# An antibody Fv against a Gemmatimonadales ACT domain

The binder covers a set of β-strands, the side of a neighboring helix and a loop on an ACT domain-containing protein from a Gemmatimonadales bacterium. The surface mixes hydrophobic and small polar side chains with several basic ones. All structures and outcomes here come from a computational model and remain unverified by experiment.

Target sequence: MHAQYTVTALTEKENSSFLRLISAMGRHRIAIESYACSTSRSGATYKHVLTVRARPEGMRRAVKQIGGYVGVLGICYRGLEENANSEKAG

Starting Fv: VH: QVQLVESGGGLVKPGGSLRLSCAASGFTFSDYSMSWVRQAPGKGLEWVGRIKSKADGYTTDYAAPVKGRFTFSRDDSKNTLYLQMSSLKTEDTALYYCTTGNEWYGRLGNGLDYWGQGTLVTVSS VL: DIQMTQSPSSLSASVGDRVTITCRASQSISSNLNWYQQKPGKAPKFLIYAAEYLEGGVPSRFRGSGSGTDFTLTISSLQPEDFATYYCQQYHNNRFTFGQGTKVEIK

Binder residues carry H: for the heavy chain or L: for the light chain, and target residues have no prefix. Numbering runs sequentially along each chain and follows no antibody scheme. The starting Fv is the first lead.

## CDR-H3 and the central strands

If the binder undergoes H:R107K+H:L108M+H:D113L+H:Y114P, its complex with the target is predicted to form far less readily. In the current lead, H:R107 pairs with E12, H:L108 lies against L10, L73 and G74, and both make backbone hydrogen bonds with L73. H:D113 forms a salt bridge with R78, and H:Y114 hydrogen-bonds to it. The variant cannot be placed reliably. Losing these partners of R78 or constraining the loop with proline could be responsible, but the mutations cannot be judged separately.

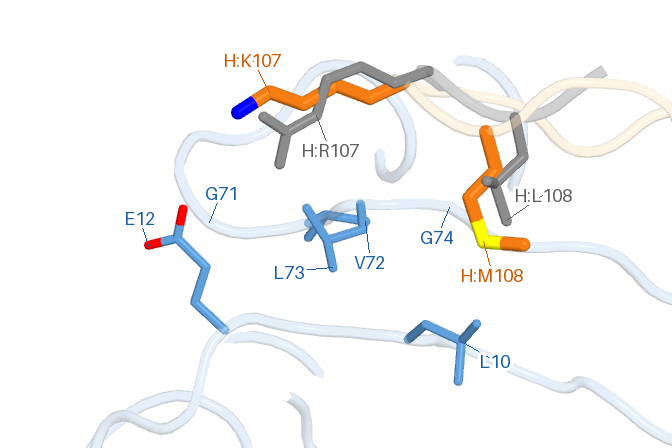
H:L108M and H:R107K near L10, E12, L73 and G74, with old side chains gray, new ones orange and target residues blue. In every panel, a dashed line is a polar contact in that particular model; the text goes by what most predictions agree on, which may be fewer bonds.

Were the binder to take on H:W104M, the expected result would be a large loss of binding. The tryptophan spreads across T8, L10, G74, I75 and C76, whereas with methionine the model finds no dependable binding position. Glycine's lack of a side chain leaves room for a broad, flat ring, and a flexible thioether probably cannot cover the same patch.

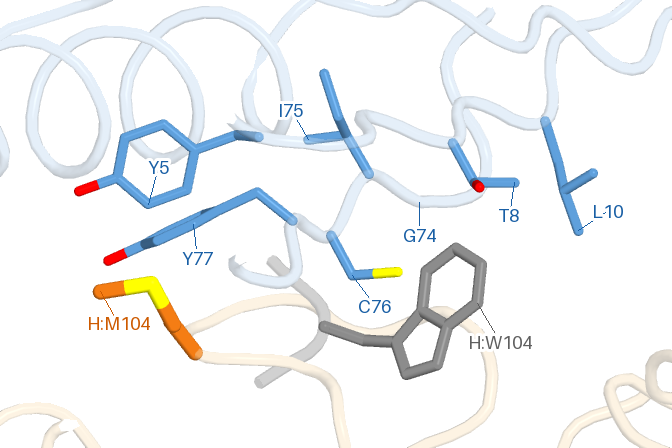
H:W104M laid onto the earlier pose, near T8, L10, G74, I75 and C76.

The H:Y105L+H:G106Y+H:L108W+L:E52Q variant, set against the current lead, is predicted to be a much weaker binder. H:Y105 ordinarily rests on V63 and K64 while its backbone bonds with I75. H:G106 skims G67 and L73, and L:E52 hydrogen-bonds to S42. No trustworthy pose emerges for the variant. Large aromatics at H:106 and H:108 may crowd a loop that runs close to the strand, though the other mutations could also contribute.

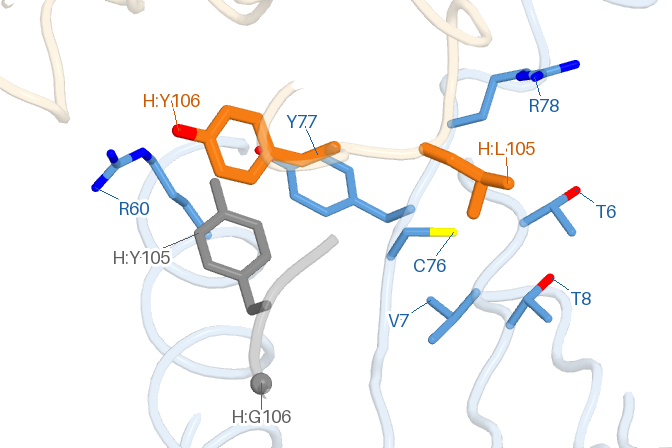
H:Y105L and H:G106Y laid onto the earlier pose, with T8, R60, C76, Y77 and R78.

## CDR-L2 and the heavy-chain loops

The model's estimate is that L:E55Q greatly strengthens binding. The glutamate forms a salt bridge with R78, while the glutamine makes no lasting contact. The Fv shifts, gaining a backbone hydrogen bond from H:A55 to K64 and a hydrogen bond from L:S30 to E12. With H:D113 also pairing with R78 in the starting design, another acid may be unnecessary, and removing it may let the Fv settle better. The contacts alone do not explain so large a gain. This design becomes the current lead.

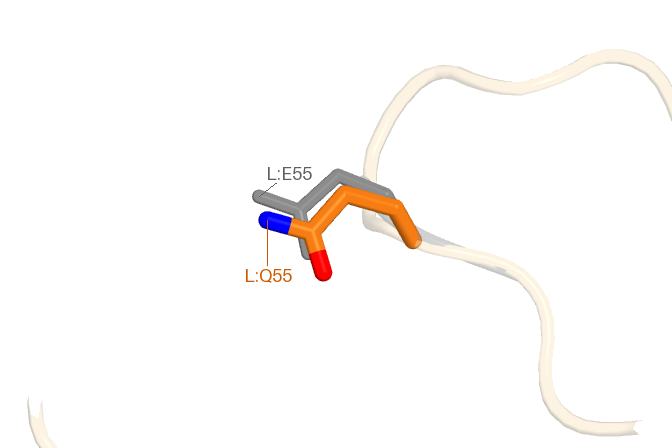
L:E55Q with the old binder laid onto the new pose and no target residue close enough to draw.

When H:S53Y+H:G101P+H:L108N+L:S31T is modeled, the complex is strongly destabilized. H:N108 keeps the backbone bond with L73 but gives up the leucine's nonpolar contacts with L10, L73 and G74. Neither H:53 nor H:101 holds the target before or after, and L:31 remains marginal. The pose moves, and although K64 gains H:D31 as a partner, it loses H:A55 and H:D56. A polar amide over a hydrophobic patch is a plausible cause, as is proline in the loop.

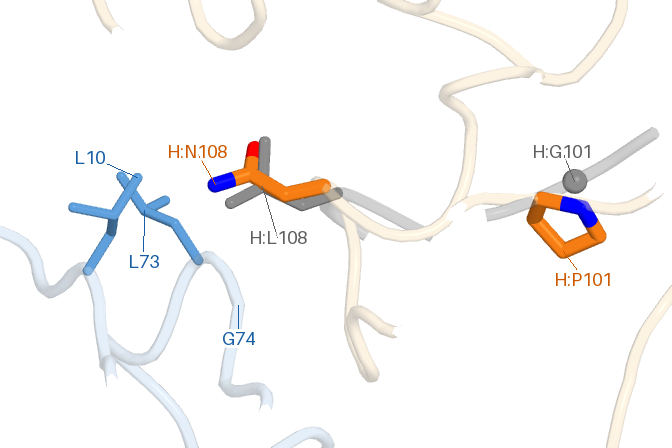
H:L108N and H:G101P, shown with L10, L73 and G74.

Relative to the current lead, H:E103W makes the Fv a far poorer binder in the prediction. The glutamate only grazes I75 and C76, and the tryptophan instead reaches G90 at the target's C-terminus. A contact with a probably mobile chain end may be worth little, but the size of the loss is not apparent from the contacts.

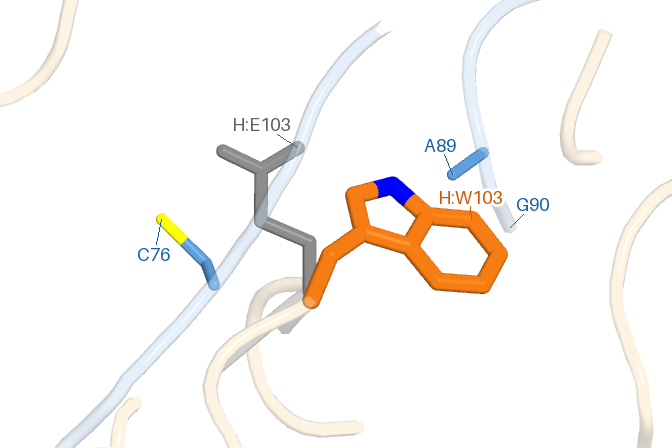
H:E103W, shown with C76, A89 and G90.

If the binder undergoes H:A55N+H:D56S+H:Y105N+L:S31Q, the complex is expected to form less readily. The backbone bond from H:A55 and the salt bridge from H:D56, both to K64, disappear. H:N105 retains V63, K64 and the backbone bond with I75, and adds another bond to the I75 backbone, but it no longer reaches Y77. L:Q31 makes no stable contact. In the shifted pose H:R107 pairs with E12, while L:S30 loses E12 and L:E52 loses bonds to S40 and R41. A looser hold on the helix may account for part of the decline.

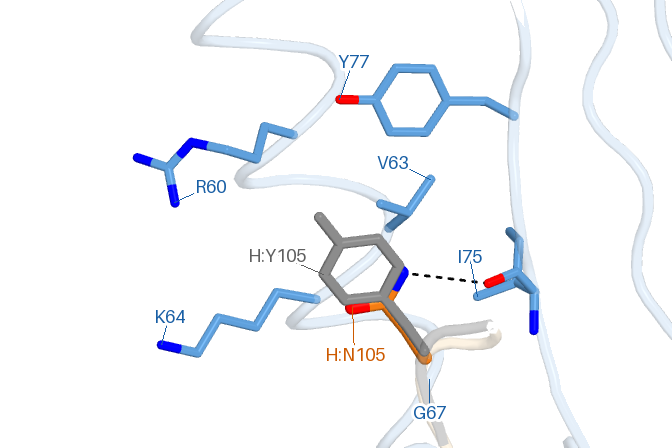
H:Y105N, shown with V63, K64, I75 and Y77.

Were the binder to take on H:W104A, the result would be a severe loss of predicted binding. Alanine keeps none of the tryptophan's contacts. The loop slides along the strand, so that the backbone of H:Y105 bonds with Y77 and that of H:R107 with I75, and H:Y105 leaves V63 and K64. Together with the methionine result, this suggests that the large ring both fills the patch and sets the loop's position.

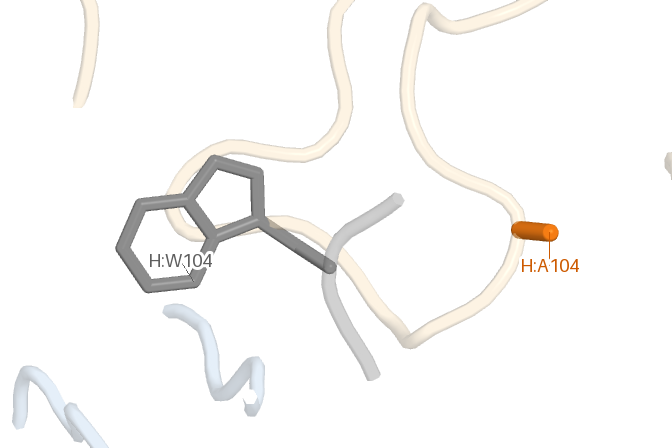
H:W104A with the old binder laid onto the new pose and no target residue near enough to show.

## The light-chain side of the interface

The H:E103K+L:S30F+L:S31P+L:Y53V variant is computed to be a much weaker binder than the current lead. H:K103 stays as peripheral as the glutamate, but all the mutated light-chain positions lose touch with the target. L:S30's bond to E12 goes, as do L:Y53's contact with L10 and its bond to T45. The Fv shifts, and L:Y49 also leaves L10. The light chain's retreat is a likely cause, though the charge reversal at H:103 may add to it.

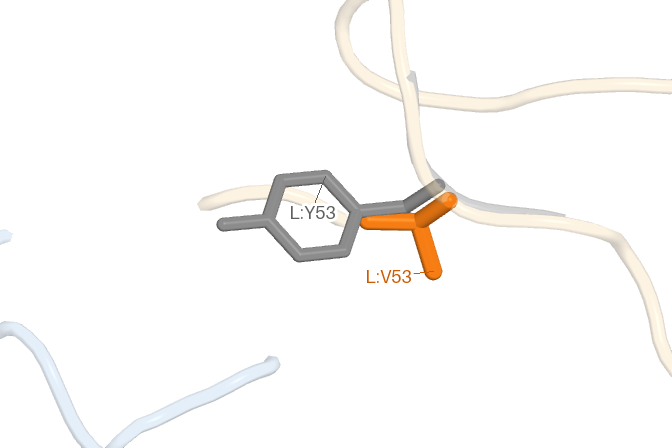
L:Y53V with the old binder laid onto the new pose and no target residue within drawing range.

The model suggests that H:G106R+L:Y49I+L:A50V+L:E52K sharply weakens binding. In the current lead, L:Y49 touches L10, L:A50 sits just off L10 and L73, and L:E52 hydrogen-bonds to S40, S42 and the R41 backbone. The variant has no well-defined pose. Added positive charge may suit this basic surface poorly, and H:106 may lack room for a side chain, but neither idea is tested alone.

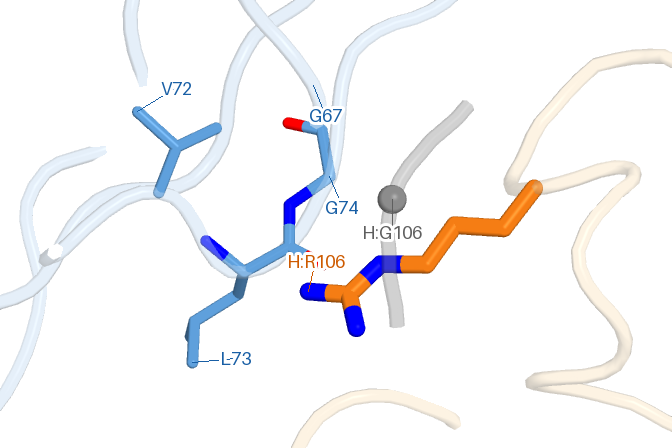
H:G106R laid onto the earlier pose, near G67, V72, L73 and G74.

When L:Y53F is modeled, the complex is destabilized. The ring still meets L10 and also lies against S40 and T45, but without the hydroxyl it cannot hydrogen-bond to T45. The pose shifts and L:S30 loses its bond to E12. The hydroxyl therefore appears to help position the light chain in a way that nonpolar contact does not replace.

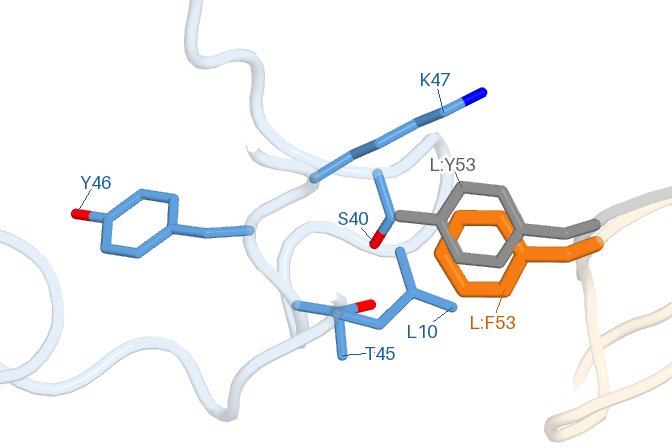
L:Y53F, shown with L10, S40, T45 and K47.

Relative to the current lead, L:E52G is predicted to make a far poorer binder. Glycine gives up all the glutamate's bonds to the S40–S42 loop. As the Fv moves, L:Y53 loses T45, L:R63 leaves R41, and H:A55 switches from K64 to R60. The carboxylate, a good acceptor for serine hydroxyls and backbone amides, probably anchors this edge.

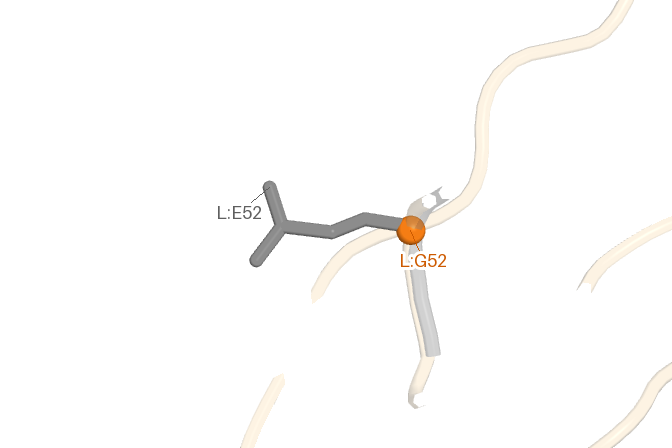
L:E52G with the old binder laid onto the new pose and no target residue close enough to appear.

## The heavy chain at the helix and strand edge

If the binder undergoes H:Y105K, the modeled complex forms far less readily. The tyrosine lies among V63, K64 and Y77, and with lysine the binding position becomes uncertain. Lysine would bring positive charge near K64 and remove the ring. That may explain why the earlier design with neutral asparagine here keeps a pose, although it carries other mutations too.

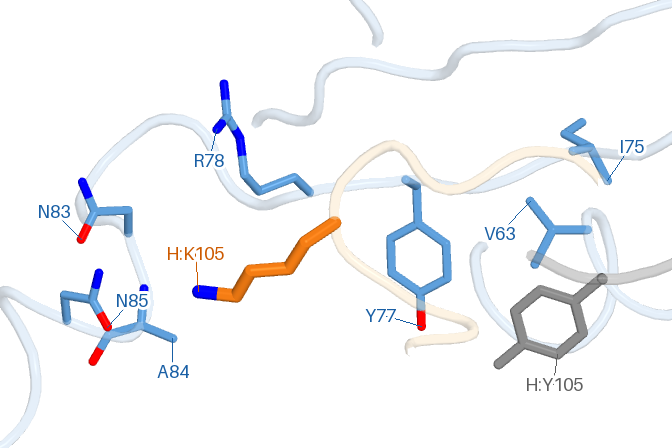
H:Y105K laid onto the earlier pose, with V63, I75, Y77 and R78.

Were the binder to take on H:T28S+H:R107K, the expected result would be an improvement in binding. H:28 has no persistent contact before or after, and H:K107 keeps the arginine's backbone bond with L73. Elsewhere, H:A55 comes against R60, H:D56 forms a salt bridge with it, and H:N102 meets C76. The bonds from H:A55 to K64 and from L:S30 to E12 are lost, along with H:Y105's contact with Y77. Neither mutation can be credited alone, but lysine is evidently tolerated at H:107, so the first design's loss probably stems from its other mutations. Both changes carry forward into the current lead.

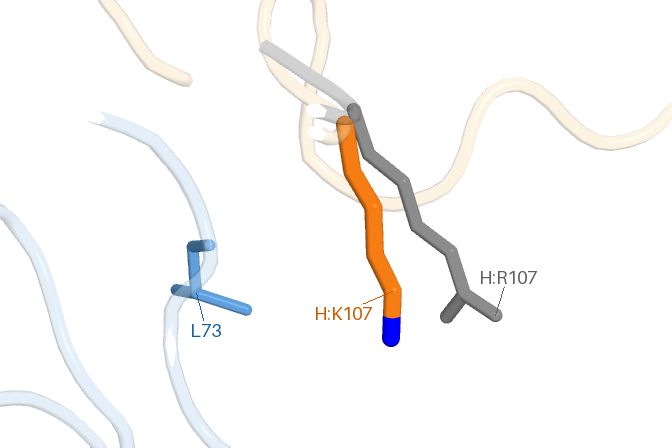
H:R107K, shown with L73.

The H:F27M+H:Y32T+H:G101T+H:N102R variant, set against the current lead, is a stronger binder in the model. H:T101 gains a backbone hydrogen bond to R78, H:M27 brushes G79, L80 and E81, and H:32 stays only loosely near R78. H:R102 keeps the contact with C76 but trades a hydrogen bond to R78 for a close approach of like charges. H:Y105 regains Y77, and L:S60 and L:F62 make backbone hydrogen bonds to R41. These additions may outweigh the repulsion, although no single mutation is isolated. The whole set is kept.

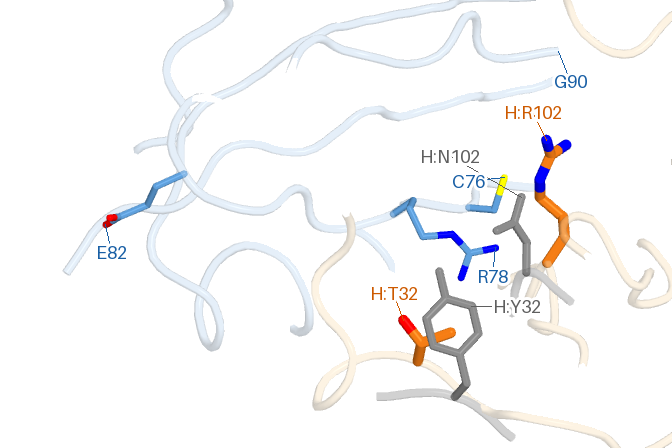
H:N102R and H:Y32T, shown with C76, R78, E82 and G90.

## What the target wants

The best design overall carries H:F27M+H:T28S+H:Y32T+H:G101T+H:N102R+H:R107K+L:E55Q. It is predicted to bind far better than the starting Fv, and its interface is modeled with confidence.

Final Fv: VH: QVQLVESGGGLVKPGGSLRLSCAASGMSFSDTSMSWVRQAPGKGLEWVGRIKSKADGYTTDYAAPVKGRFTFSRDDSKNTLYLQMSSLKTEDTALYYCTTTREWYGKLGNGLDYWGQGTLVTVSS VL: DIQMTQSPSSLSASVGDRVTITCRASQSISSNLNWYQQKPGKAPKFLIYAAEYLQGGVPSRFRGSGSGTDFTLTISSLQPEDFATYYCQQYHNNRFTFGQGTKVEIK

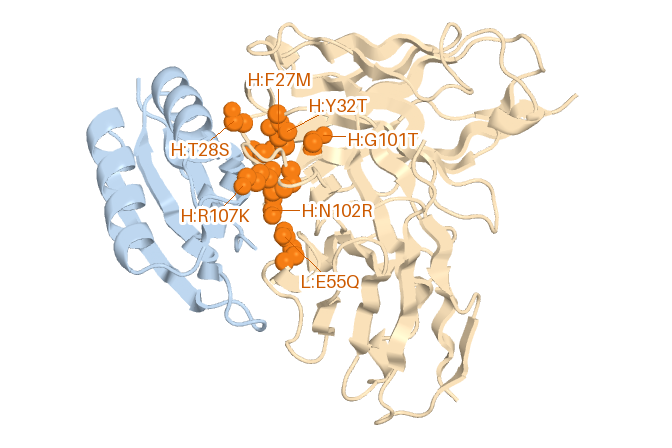
The final complex, with the target pale blue, the binder pale orange and side chains that differ from the start as orange spheres.

The predictions favor a CDR-H3 that bonds through its backbone with L73 and I75. Tryptophan at H:104 covers the patch around G74, and tyrosine at H:105 spans V63, K64 and Y77. On less direct evidence, H:108 suits leucine and H:106 suits glycine. H:107 accepts arginine or lysine.

At the edges, the predictions favor polar partners: glutamate at L:52 for the S40–S42 loop and the hydroxyl of L:Y53 for T45. The final design also pairs H:D56 with R60 and H:D113 with R78, and adds backbone bonds from H:S28 to G79 and from the light-chain framework to R41. More acid is not always better, since neutral glutamine is preferred to glutamate at L:55.

The changes to avoid, according to the model, are smaller side chains at H:104, lysine at H:105, tryptophan at H:103, and stripping the hydrogen-bonding groups from L:52 or L:53.